Side-chain changes in a minibinder against an IS200/IS605 family transposase

The surface that the binder covered on its target, a bacterial IS200/IS605 family transposase, consisted of a β-strand flanked by helices, with nonpolar and aromatic side chains in the middle and charged ones around them. The 82-residue minibinder lay against it mainly through its second and third helices.

Target sequence: MADTYHQIFVHLIFAVKGRRSLLKKEFRQDFFRVLSSKVKNLGHFPIIVNGMSDHVHCLIGLNPNQKLSDLVRDLKTKSNQFLRDKDWVAGRFEWQTGYGAFSYSKSQINTVYKYILNQEEHHRKLSFKQEYIGFLKKFEIEFKEDYLFEFYPEE

Starting binder sequence: GEKEVKKKIIKERIEMYEELLKELKEIKKEKRENGKVENLDITYDSSENLLELLKNSEDYEEAIKLLEEAIEILKERIEKVR

Each variant was made from the parent sequence, meaning the best design up to that point, and compared with it. All structures, and all gains or losses in binding, were computed rather than measured.

With the starting sequence as the baseline, E52D in helix 2 sharply lowered predicted affinity. Binder E52 had formed a salt bridge with target K40. Aspartate keeps the charge but is one carbon shorter, so reach may have mattered, although the variant could not be placed reliably on the target.

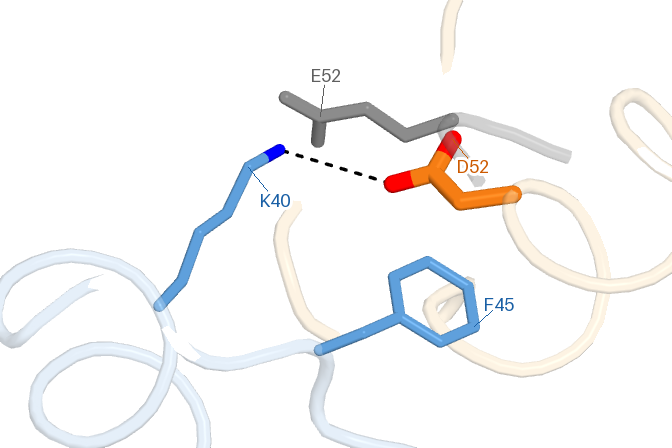
E52D near target K40 and F45, with the old side chain gray, the new one orange and target residues blue. The close-ups each come from a single predicted structure, whose polar contacts are dashed; a bond that most other predictions lack is treated as absent in the text.

The binder with T43V in helix 2 was predicted to outbind the parent sequence. Both side chains rested against target L117, but valine replaces a hydroxyl with a methyl, probably a better match for leucine. Binder R77 also gained contact with that leucine, while binder L53 left target H6. T43V was carried forward.

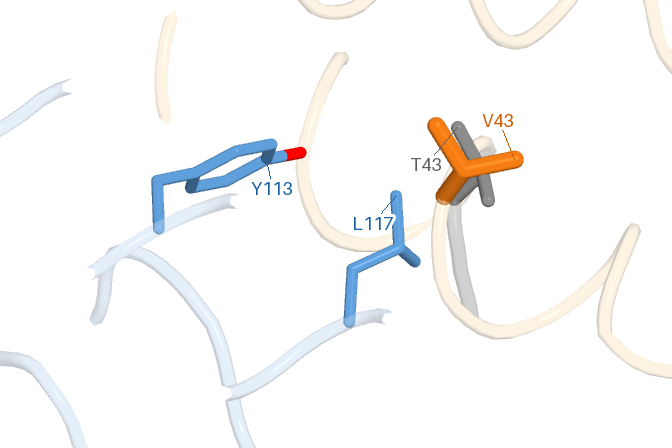
T43V beside target Y113 and L117.

E38G in a loop with S46E in helix 2 gave a worse predicted binder. Glycine gave up a salt bridge to target K25. Serine had hydrogen-bonded to target Y113 and the backbone of target I47, whereas glutamate engaged target R33 and S36 in a different pose. Either change could have caused the loss.

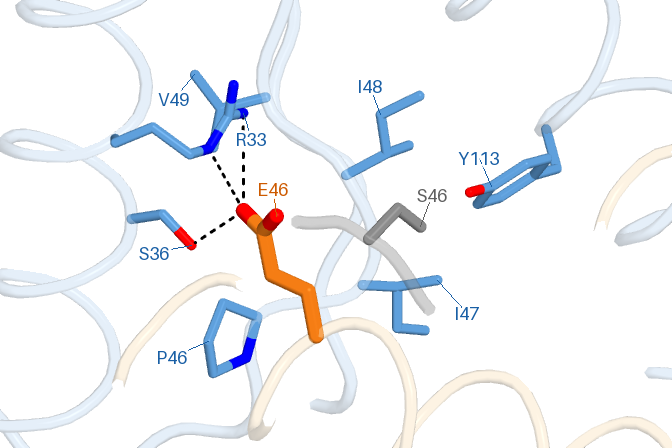
S46E among target R33, S36, I47 and Y113.

After A63T in helix 3, the binder was expected to hold on about as tightly as the parent sequence. Alanine had no consistent partner, and threonine only grazed target K106, suggesting a peripheral position. The change was not kept.

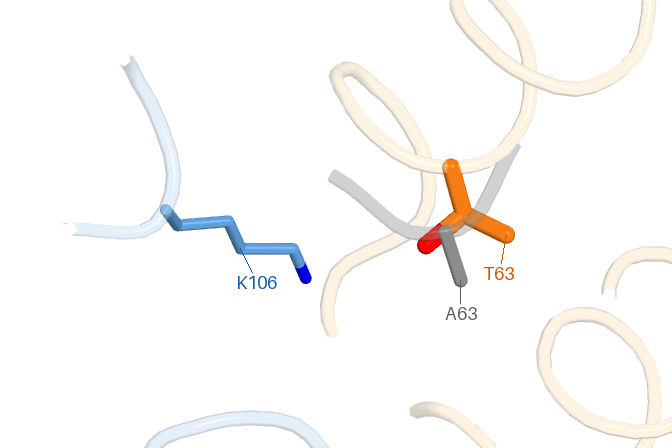
A63T near target K106.

Following L66I in helix 3, the modelled complex was less stable. Isoleucine kept leucine's contact with target Y113 and added target I109, but binder I73 lost target K114. Branching closer to the backbone may have disturbed how the helix sat.

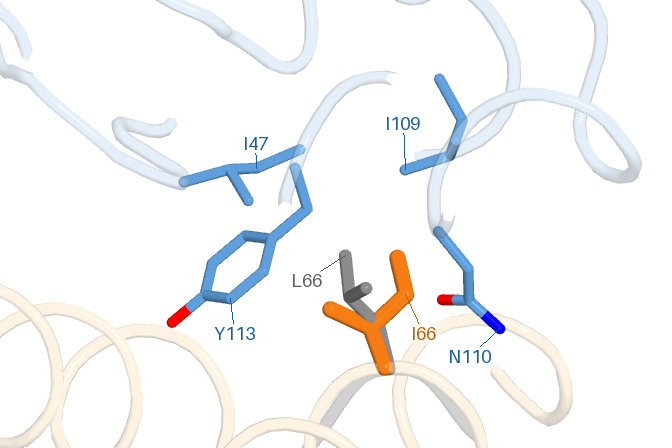
L66I among target I47, I109, N110 and Y113.

E38N and S46I were evaluated together, and the prediction was strongly unfavorable. No dependable pose emerged. Asparagine lacks the charge that had paired with target K25, and isoleucine lacks serine's hydrogen-bonding hydroxyl. As in the earlier pairing, the two positions could not be judged separately.

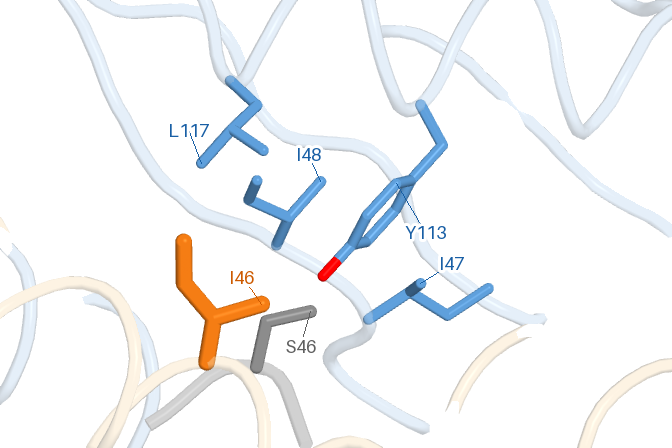
S46I laid onto the parent's pose, with target I47, I48, Y113 and L117.

Relative to the parent sequence, N49F in helix 2 greatly reduced computed affinity. Asparagine had hydrogen-bonded to target S36 and lain against target P46. The variant had no convincing placement, plausibly because a bulky ring could neither fit there nor replace the hydrogen bond.

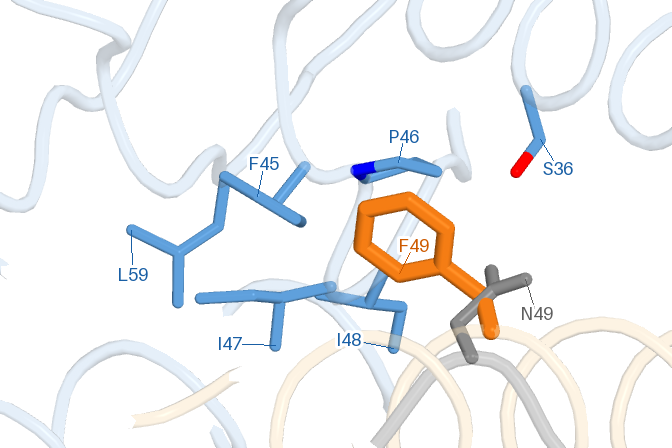
N49F laid onto the parent's pose, with target S36, F45, P46 and I47.

The binder with E62N in helix 3 matched the parent sequence in predicted binding. Both residues leaned on target K106, which gained a salt bridge with binder D59. The charge at binder position 62 therefore seemed dispensable, but the change was not adopted.

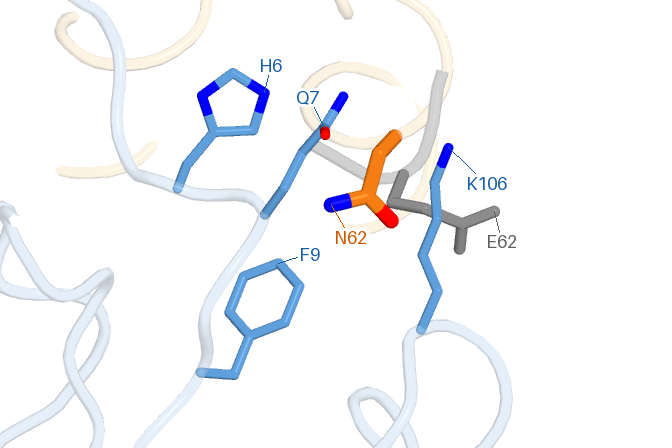
E62N near target H6, Q7, F9 and K106.

V43I made for a weaker binder in the prediction. Isoleucine still met target L117, but binder L50 lost contact with target I47. The extra carbon may have nudged helix 2 away from the strand.

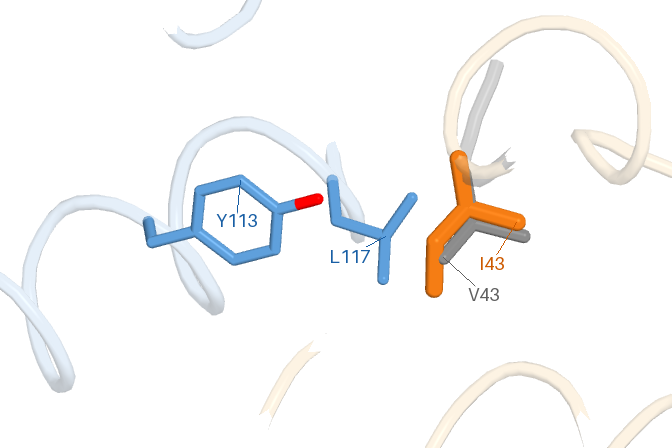
V43I beside target Y113 and L117.

After L50A in helix 2, the binder was predicted to hold on far more loosely than the parent sequence. Leucine had packed against target I47, and trimming it to a methyl probably left a gap in the nonpolar center. The variant's position on the target remained uncertain.

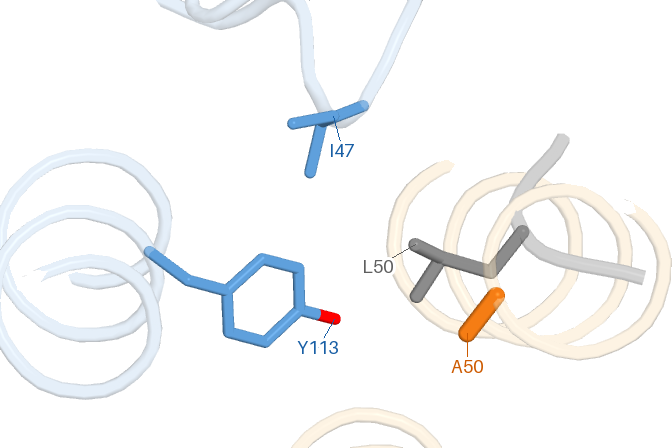
L50A near target I47 and Y113.

Following N49F with E62Y, the computed complex was much less stable. Without a trustworthy pose, the fate of the old contacts with target S36, P46 and K106 was unclear. N49F alone had produced a large loss, so tyrosine need not have contributed.

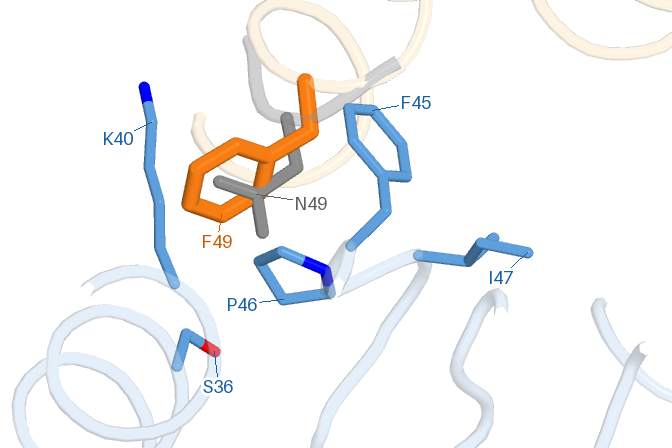
N49F among target S36, K40, F45, P46 and I47.

S57L in a loop and E69Y in helix 3 were assessed together, and the prediction was strongly favorable. Serine had only brushed target Y5 and Q7, whereas leucine lay against target K106. Tyrosine traded glutamate's salt bridge with target K114 for packing against target N110. The pose shifted, giving binder S47 a hydrogen bond to target Y113 and parting binder E38 from target K25 and the like-charged E120. Lysine's hydrocarbon stem and asparagine's flat amide can both support packing, which may explain the gain, though neither change was tested alone. Both joined T43V in the parent sequence.

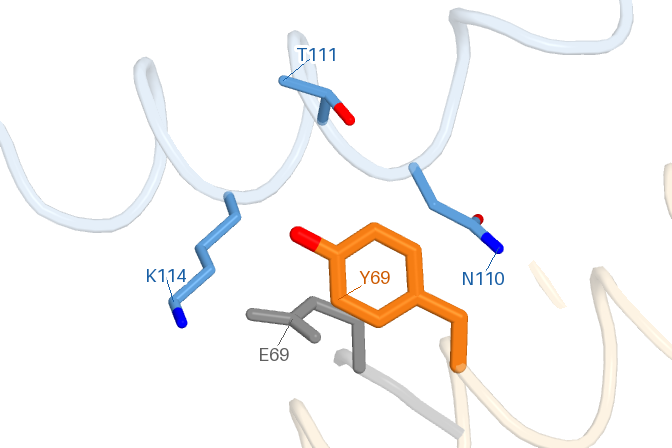
E69Y with target N110, T111 and K114, the old binder laid onto the new pose.

Against this new baseline, N49T steeply lowered predicted affinity. Asparagine had nestled against target F45, P46 and I47 and hydrogen-bonded to the proline's backbone. The variant yielded no reliable pose. Since phenylalanine had also fared poorly here, the amide's shape and hydrogen bonding probably mattered.

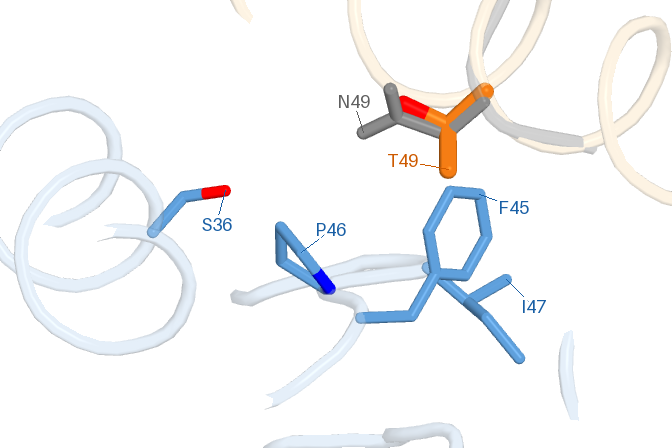
N49T laid onto the parent's pose, with target S36, F45, P46 and I47.

The binder with I73L in helix 3 was predicted to underperform the parent sequence. Isoleucine had touched target N110, Y113 and K114, while leucine kept only the lysine. The two are isomers, so shape was the likely cause.

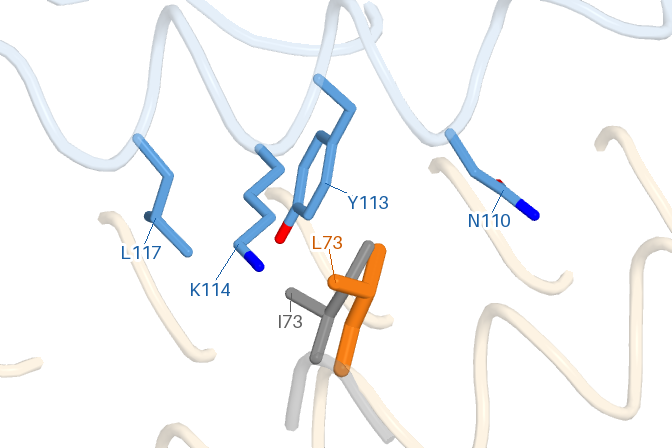
I73L among target N110, Y113, K114 and L117.

E52R with A70S in helix 3 produced a far worse predicted binder. Arginine stayed against target F45, as glutamate had, and serine grazed target Y113 where alanine had grazed target N110. Binder L66 lost a backbone hydrogen bond to target N110. These modest differences did not explain so large a drop.

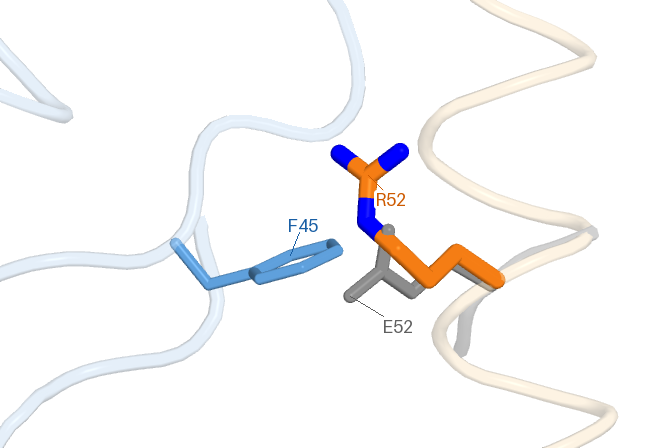
E52R beside target F45.

After V43Y and L57I, the modelled binder held on more loosely than the parent sequence. The new side chains kept the same partners, target L117 and K106 respectively, so the contacts offered no clear reason.

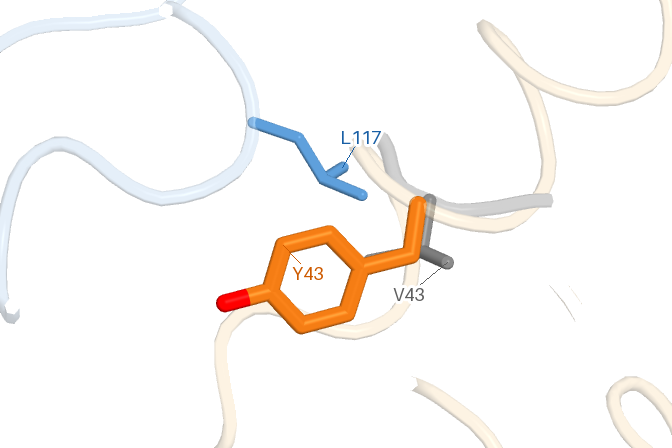
V43Y beside target L117.

Following D41S and L53Y, both in helix 2, the complex was predicted to be far less stable. Serine touched target Q29 but lacked aspartate's salt bridge to target R33, and tyrosine met target F45 where leucine had met target F9. The pose shifted, breaking the hydrogen bond from binder S47 to target Y113. Lost charge, added bulk or both may have been responsible.

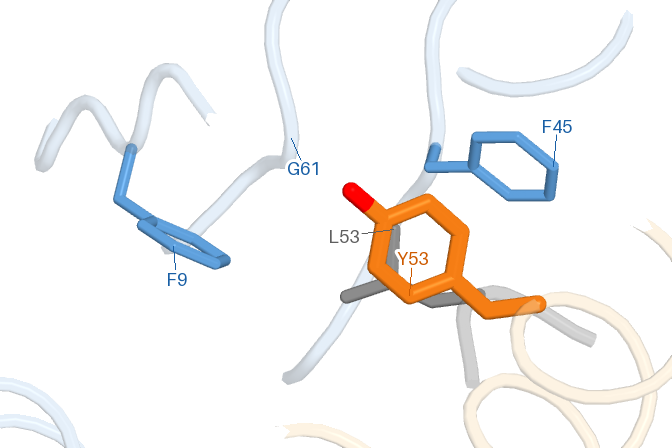
L53Y with target F9, F45 and G61, the old binder laid onto the new pose.

V43L was evaluated alone, and its computed effect was highly unfavorable. Leucine still reached target L117, but the binder moved, separating its S47 from target Y113 and its N49 from target I47. Together with the isoleucine and tyrosine variants, this suggested little room for anything larger than valine.

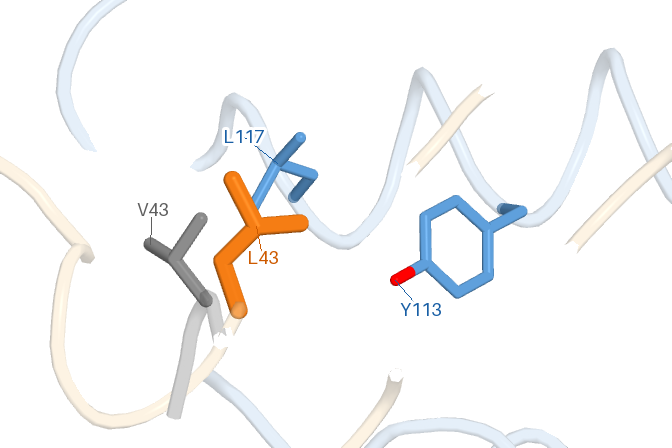
V43L beside target Y113 and L117.

Compared with the parent sequence, D45Y in helix 2 greatly lowered predicted affinity. A salt bridge to target R33 became simple packing, and in the shifted pose binder I42 lost target F32 and binder S47 lost its hydrogen bond to target Y113. A neutral ring was apparently a poor substitute for the carboxylate.

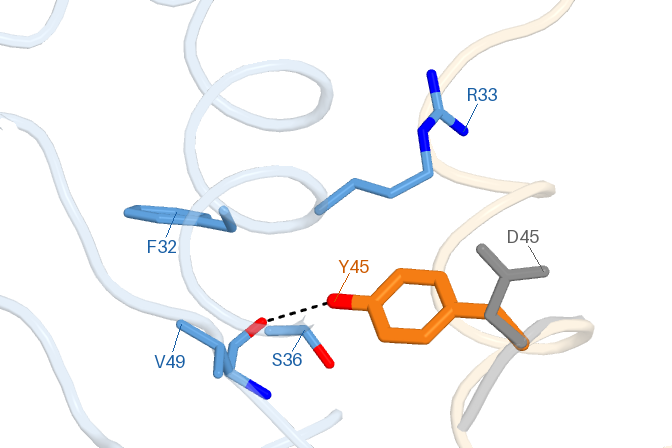
D45Y among target F32, R33, S36 and V49.

The best design overall carried T43V, S57L and E69Y. It was predicted to bind far better than the starting sequence, and its interface was modelled with confidence.

Final binder sequence: GEKEVKKKIIKERIEMYEELLKELKEIKKEKRENGKVENLDIVYDSSENLLELLKNLEDYEEAIKLLEYAIEILKERIEKVR

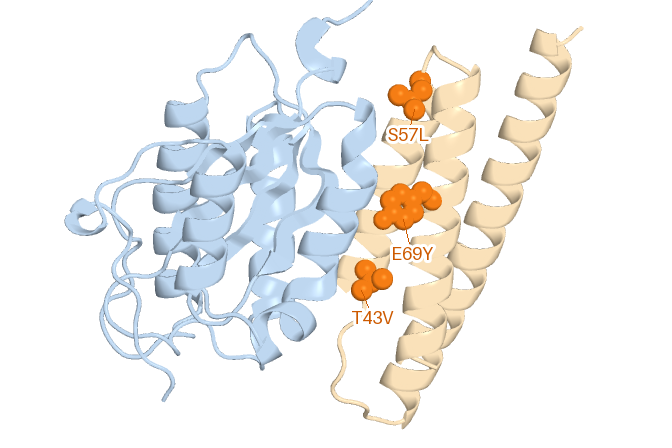
The final complex, with the target pale blue, the binder pale orange and the side chains from T43V, S57L and E69Y as orange spheres.

For this target, the predictions favored a closely fitted helix 2. On the binder, that meant a small nonpolar V43 against target L117, the amide of N49 at the target strand, a full-sized hydrophobic L50 by target I47 or Y113, and an acidic D45 facing target R33. Binder S46 and S47 both hydrogen-bonded to target Y113 in the final model, although neither was tested alone. In helix 3, the predictions preferred leucine at 66 and isoleucine at 73 over their isomers. The largest gain came from binder L57 and Y69 as a pair, with nonpolar and aromatic packing against target K106 and N110. Binder positions 62 and 63 tolerated modest polar changes.

The predictions argued against enlarging binder V43, replacing N49, trimming L50, shortening E52 or exchanging the charge of D45 for a ring. Even swaps that looked conservative often weakened predicted binding, so side-chain length and branching appeared to matter alongside chemical class.